Interviewer: The target is a bacterial periplasmic divalent cation tolerance protein: MDEARNAKDFGVVWTTLPEEAQARALARAIVEAGLGACVQRQAVRSTYLWQGALCDEAEWLLSIKTVRANFEPLARFIRDHHPYTVPEIVMLPWAASTPDYAQWVLETTRRAELPAANAGSGGASHDS

The starting binder is a nanobody: QWQLVESGGGLVQAGGSLRLSCTASGFTRPIADMGWYRQTAGNEREWVAWITYLGLTEYADSVKGRFTISRDNAKNTVYLQMNSLKPEDTAVYYCAAILDALVRAEARRYWGQGTPVTVSS

Folding the sequences together gives this model.
């Protein structure tokens, strides 16, 4: 099996939150649900235009190490618990990894009981 | 005019309990997340507990196991049950809220005026 093709089955998902407490809460929940093997949290500054104004604001970046197969359920989980209605949720596939690390990520996310229908929290009416 | 109104603070002996509440009103958008912070004189406000609209919770390590956050979305009210209180928990406790936001620029944190808690030895 091609090692480069196997690396593309893994990646990092990025999302940003406005508060450290939210980032901590979401990071723990992602790991506990088995949707990510490791979540790193970083303070960042985001610069962008909004309604004609230049914004420069603090945020907390989550870097979530996971498998590509988890992207859709992970994205749904993030959206359900995110304070933004249009949050950044982006996956960056790996170009390469050391085999032991990739195996650990696979085992950690494969053993998770992915949310079943009985998890009960899909797309709740938190939309505004 | 929006308000976040805390109540339930006061004096309590070490080992005792208090329940704080905070009710939000007058906001033009729905409340998404709520939480509690605390502050001692000369220090920055420190996060204590957080709860999302759908009930995902997180706690500062110093209070985990002793404090419980909960909310009543119908009343726009968040609660902090504080058990096994220690003198180190003495602070002014502030309610915080974040409204539903399209993007970061709209995700401002709103503060209550604070409720003092004093834990005597």

Numbering runs sequentially along each chain, with no antibody scheme. How does this design sit on the target?

Designer: It has no reliably predicted placement, so its contacts are unknown. All structures and binding effects here are computed, not measured, and may be mistaken. Each variant is built on and compared with the reference, the best design so far.

Interviewer: Before I order p.Glu58Phe, in CDR2, does it hurt binding?

Designer: Yes, predicted binding suffers. An aromatic ring replaces an acid, but neither design settles into a pose that could explain the loss.

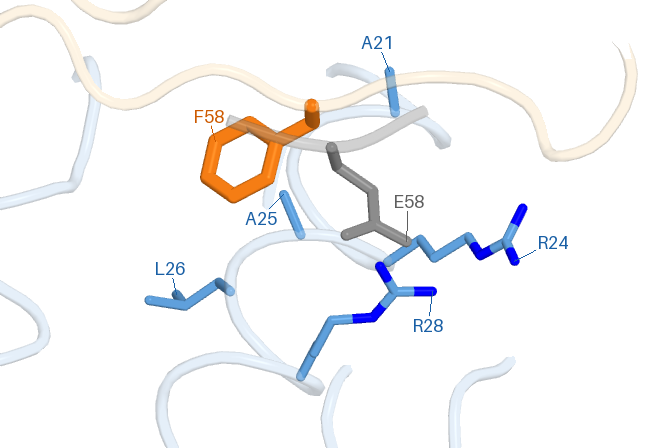
The p.Glu58Phe site, with the old side chain gray, the new one orange and target residues, including Arg24 and Arg28, blue. Each close-up shows one of several predicted models, with close polar atoms joined by dashes; a bond that most other predictions lack is treated as absent in the text.

Interviewer: Would dropping p.Trp50Gln + p.Thr57Trp + p.Ala101Arg, spanning CDR2 and CDR3, mean missing a better binder?

Designer: No, drop it; modelled binding declines. The placement stays uncertain, and no single replacement can take the blame.

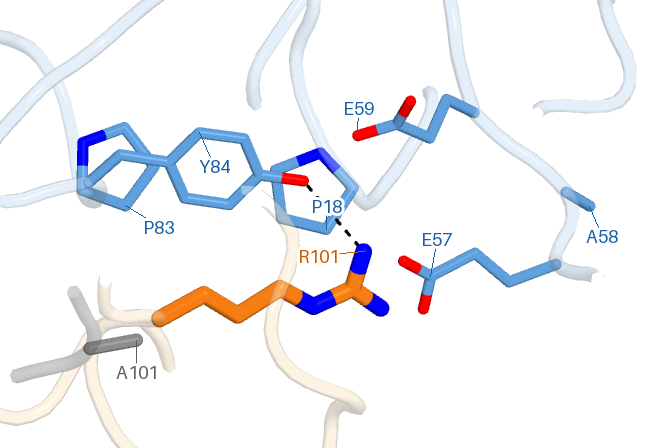
The p.Ala101Arg site, with target Glu57, Glu59, Pro83 and Tyr84.

Interviewer: Does p.Arg104Tyr, in CDR3, disrupt association with the target?

Designer: Yes, association is predicted to weaken. Losing the positive charge may matter, though there is no dependable pose to check.

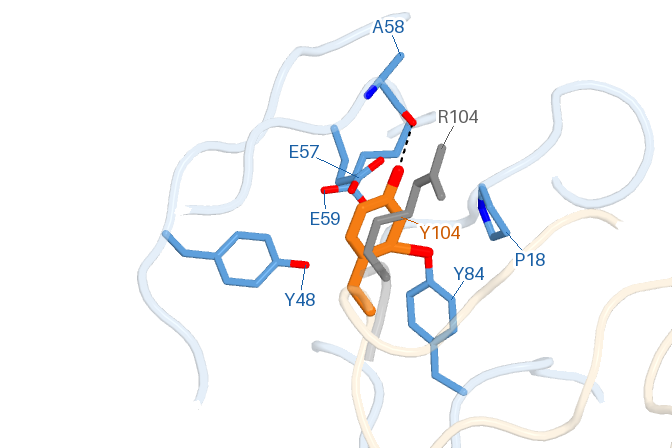
The p.Arg104Tyr site, with target Pro18, Tyr48, Glu57 and Glu59.

Interviewer: Judge p.Arg109His, further along CDR3: does binding drop?

Designer: No, it holds steady in the prediction, still without a clear placement. The starting design remains the reference.

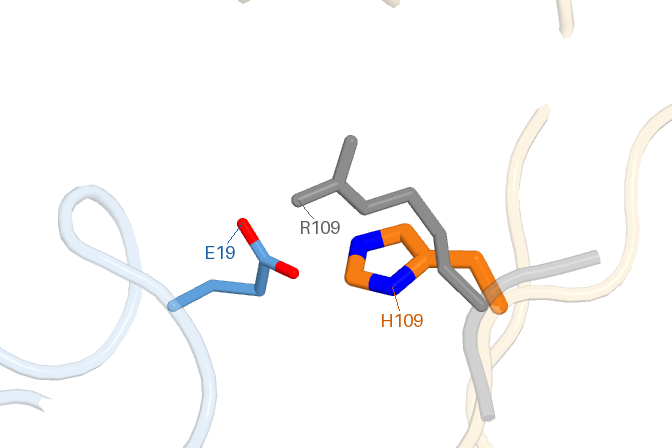
The p.Arg109His site, with target Glu19.

Interviewer: Before p.Glu58Tyr + p.Ala105Trp + p.Glu106Met goes on the order sheet, does it hurt binding?

Designer: Yes, computed binding suffers. It removes two acids and adds bulk across CDR2 and CDR3, but the unresolved pose leaves the cause open.

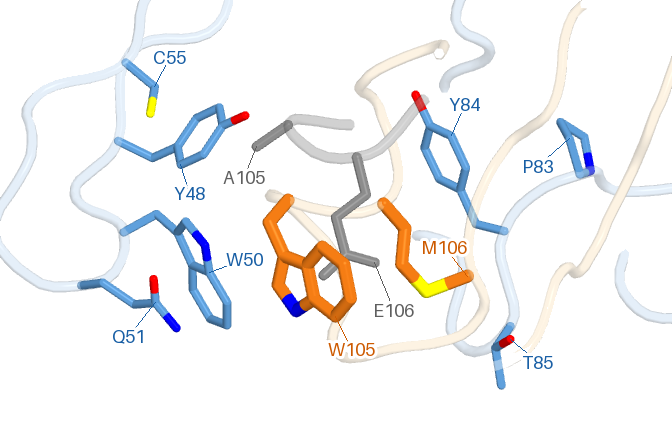
The p.Ala105Trp + p.Glu106Met sites, with target Tyr48, Trp50 and Cys55.

Interviewer: If I leave out p.Ile98Met + p.Asp100Glu, both in CDR3, do I miss a better binder?

Designer: Yes, keep it; it is predicted to bind better and becomes the reference. The nanobody now has a defined pose, with Met98 against target Pro18, Glu19 and Pro83, and Glu100 against target Thr85. The longer, more flexible side chains may reach these loops more easily, though their contributions cannot be separated.

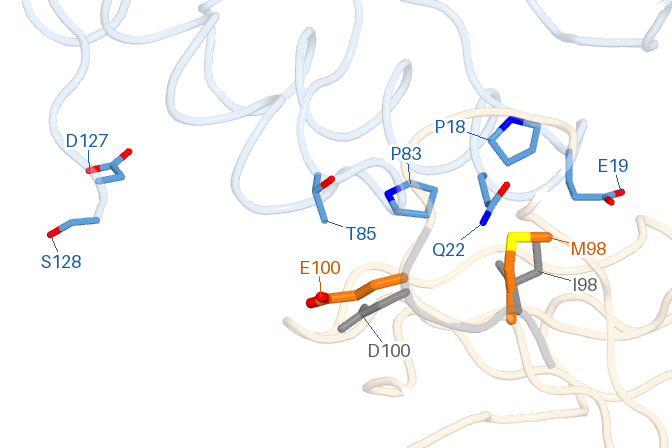
The p.Ile98Met + p.Asp100Glu sites, with target Pro18, Glu19, Pro83 and Thr85.

Interviewer: Next is p.Leu56Gly + p.Glu58His + p.Ala101Leu. Binder Leu56 nestles against target Ala25, Leu26, Ala29 and His81, and Glu58 forms salt bridges with target Arg24 and Arg28. Binder Ala101 touches target Tyr84 and hydrogen-bonds, backbone to backbone, with Pro83 and Thr85. Is association disrupted?

Designer: Yes, severely in the prediction, and the defined pose is lost. Stripping a hydrophobic contact, removing an acid and crowding a backbone pairing could each contribute.

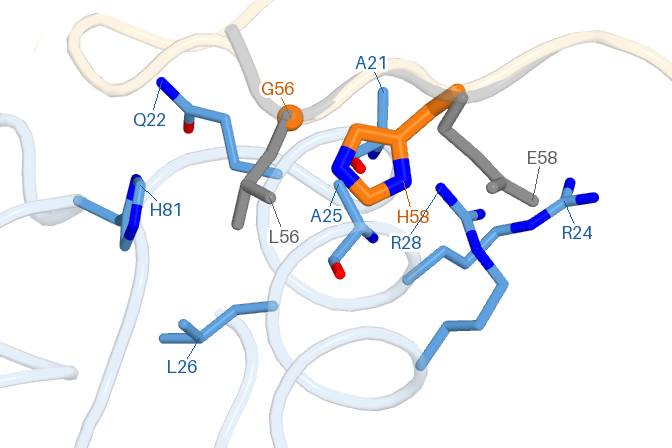
The p.Leu56Gly + p.Glu58His sites, laid onto the earlier design's pose, with target Arg24, Ala25, Arg28 and His81.

Interviewer: Judge p.Met98Leu, where the methionine meets target Pro18, Glu19 and Pro83. Does binding drop?

Designer: No, predicted binding holds steady, and Met98 stays. Leucine keeps only Pro83 of those partners. Binder Arg104 loses its salt bridge to target Glu19 and hydrogen bonds to Pro18 and Tyr48, while binder Leu56 gains target Phe77, perhaps compensating.

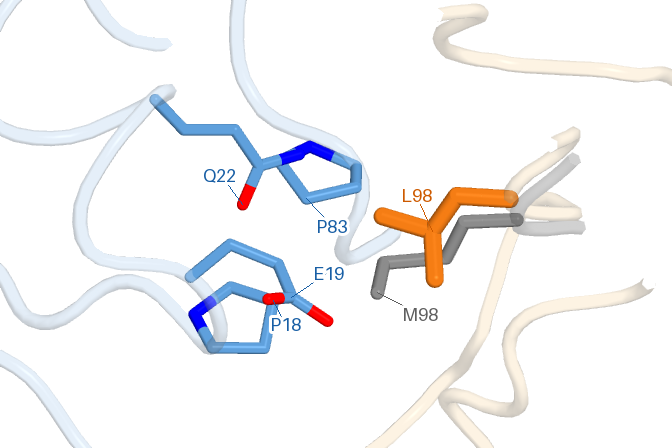
The p.Met98Leu site, with target Pro18, Glu19, Gln22 and Pro83.

Interviewer: Binder Leu102, in CDR3, rests on target Trp50. Before I order p.Leu102Thr, does it hurt binding?

Designer: No, it is essentially neutral in the model, so the reference stands. Threonine touches the same tryptophan, suggesting that a smaller side chain suffices.

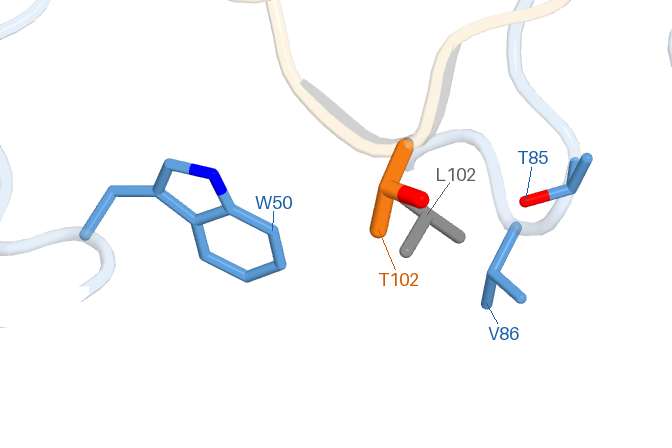
The p.Leu102Thr site, with target Trp50, Thr85 and Val86.

Interviewer: Binder Ala32, in CDR1, contacts target Pro83, which binder Leu99 only grazes. Would skipping p.Ala32Lys + p.Leu99Ile mean missing a better binder?

Designer: No, expected binding is about the same, and neither replacement is kept. Lys32 still meets Pro83, while Ile99 has no consistent partner. Elsewhere, gains and losses may cancel: binder Leu102 gains a backbone hydrogen bond to target Val86, for example, while binder Arg104 loses its salt bridge.

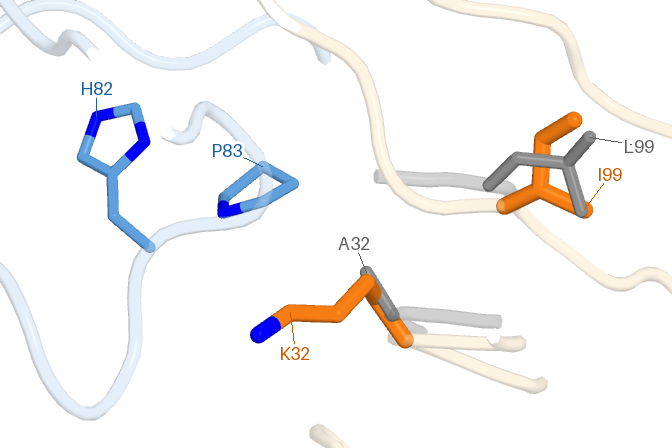
The p.Ala32Lys + p.Leu99Ile sites, with target His82 and Pro83.

Interviewer: Consider p.Thr57Asn + p.Tyr59Ser + p.Arg104Tyr. The binder's Thr57 backbone hydrogen-bonds to target Arg28, and its Tyr59 brushes target Arg24. Its Arg104 pairs with target Glu19, lies against Glu57 and Glu59, and hydrogen-bonds with Pro18, Ala58 and Tyr48. Does this variant disrupt association?

Designer: Yes, modelled association weakens. Asn57 merely skims target Ala25, and Ser59 still brushes Arg24. Tyr104 hydrogen-bonds to target Thr16 and touches Glu59 and Tyr84. Arginine probably suits this acidic patch better, consistent with the earlier loss from p.Arg104Tyr alone, but the other replacements may contribute.

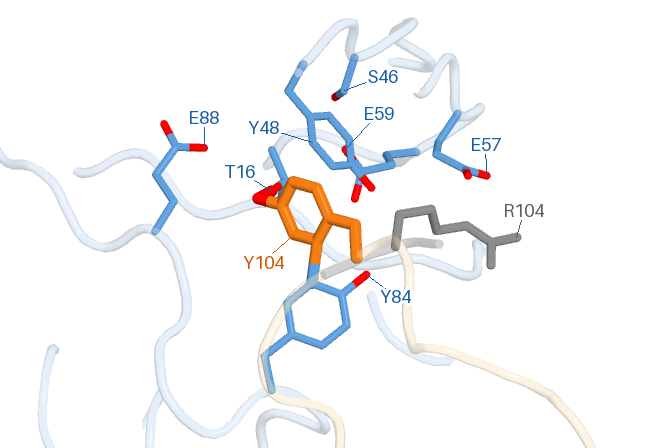
The p.Arg104Tyr site, with target Thr16, Glu57, Glu59 and Tyr84.

Interviewer: Judge p.Glu58Tyr + p.Ala105Lys + p.Arg109Leu. Binder Glu58 pairs with target Arg24 and Arg28, the Ala105 backbone hydrogen-bonds to target Tyr48, and Arg109 forms a salt bridge with target Glu19. Does binding drop?

Designer: No, predicted binding climbs, and this becomes the reference. Tyr58 lies against target Arg24, Ala25 and Arg28 without salt bridges, and Leu109 touches Glu19 without charge pairing. Lys105 keeps the backbone bond, reaches target Cys55 and forms a salt bridge with target Glu57. Those additions may outweigh the losses, but this variant isolates no replacement.

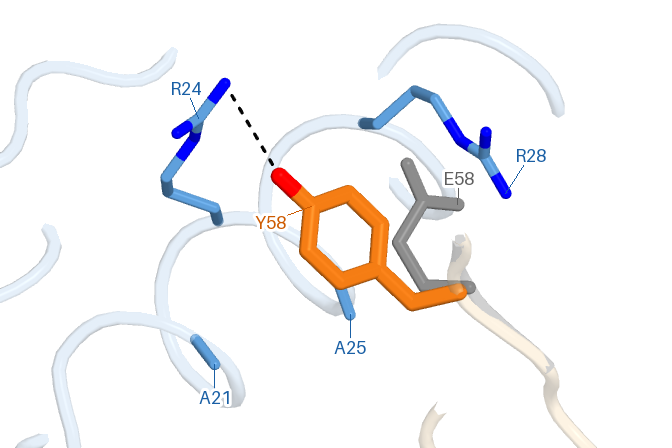
The p.Glu58Tyr site, with the old binder laid onto the new pose, and target Arg24, Ala25 and Arg28.

Interviewer: Binder Ala101 pairs its backbone with target Pro83 and Thr85, beside Tyr84. Before I order p.Ala101Asn, does it hurt binding?

Designer: Yes, predicted binding suffers badly, and no trustworthy pose remains. This single replacement suggests that the close approach of the backbones leaves little room for a larger side chain. The variants carrying arginine or leucine here also fit that reading.

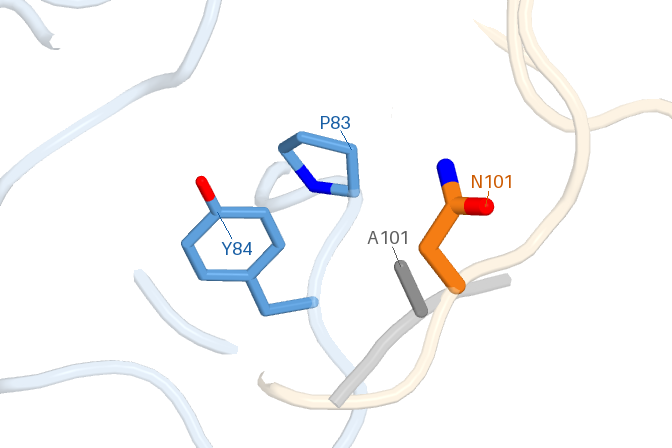
The p.Ala101Asn site, with target Pro83 and Tyr84.

Interviewer: Binder Leu99 grazes target Pro83, Leu102 rests on target Trp50, and Arg104 occupies the acidic patch. Would dropping p.Leu99Tyr + p.Leu102Tyr + p.Arg104Ser cost me a better binder?

Designer: No, drop it; computed binding declines sharply and the placement becomes uncertain. Losing the arginine's network is a plausible cause, although the new rings could also crowd the loop.

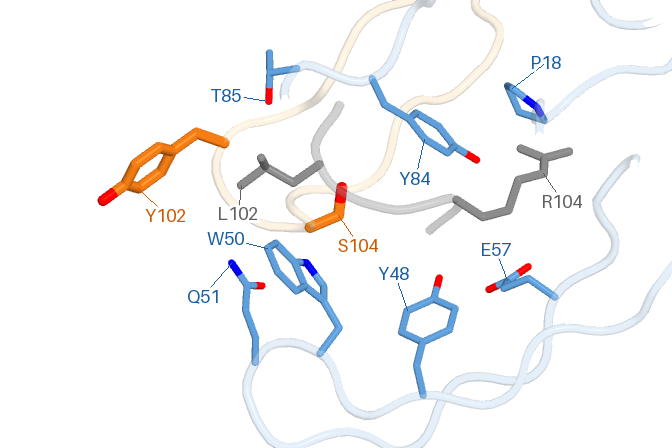
The p.Leu102Tyr + p.Arg104Ser sites, laid onto the earlier design's pose, with target Pro18, Tyr48, Trp50 and Glu57.

Interviewer: Binder Tyr58 lies against target Arg24, Ala25 and Arg28. Does p.Tyr58Glu disrupt association?

Designer: No, association is predicted to improve, and the replacement is kept. Glutamate retains those neighbours and restores the salt bridges to the arginines. Binder Trp47, Trp50 and Leu56 also gain contact with target Arg24, Ala21 and Ala25, respectively. An acid probably complements this positively charged helix face better than a ring does. The earlier gain therefore seems to come from p.Ala105Lys + p.Arg109Leu, despite the tyrosine.

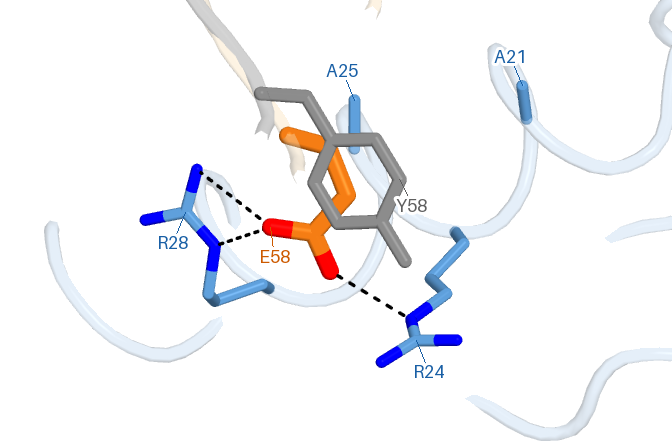
The p.Tyr58Glu site, with target Ala21, Arg24, Ala25 and Arg28.

Interviewer: Which design is best overall?

Designer: That last variant, which carries p.Ile98Met + p.Asp100Glu + p.Ala105Lys + p.Arg109Leu relative to the start. Its predicted binding is far better, and its interface is confidently modelled: QWQLVESGGGLVQAGGSLRLSCTASGFTRPIADMGWYRQTAGNEREWVAWITYLGLTEYADSVKGRFTISRDNAKNTVYLQMNSLKPEDTAVYYCAAMLEALVRKEARLYWGQGTPVTVSS

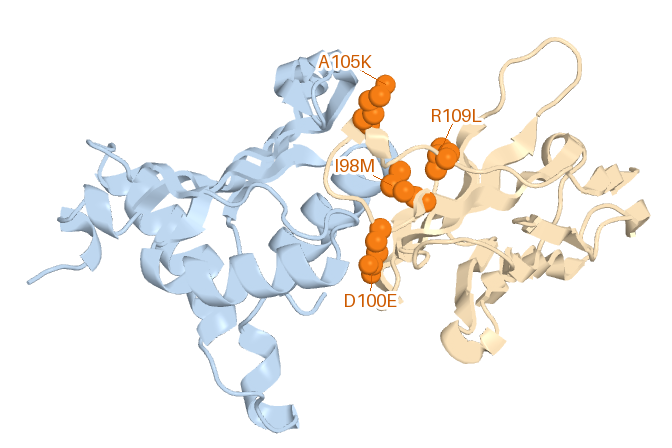
The whole final complex, with the target pale blue, the binder pale orange and side chains that differ from the start as orange spheres.

Interviewer: What does this target want from a binder?

Designer: Along the target helix bearing Arg24 and Arg28, the predictions favor an acid at binder position 58, with hydrophobic packing from binder Trp47, Trp50 and Leu56.

In CDR3, they favor a small alanine at 101, pairing its backbone with target Pro83 and Thr85, and arginine at 104 among the target's glutamates. Methionine or leucine serves at 98 against target Pro83, and leucine or threonine at 102 against target Trp50. Binder Glu100, Lys105 and Leu109 are supported only in combinations, and the lysine's salt bridge is absent from the final model, although its contacts with target Tyr48 and Cys55 persist.

The predictions argue against aromatic rings at binder position 58, against giving up Arg104 and, most clearly, against enlarging Ala101.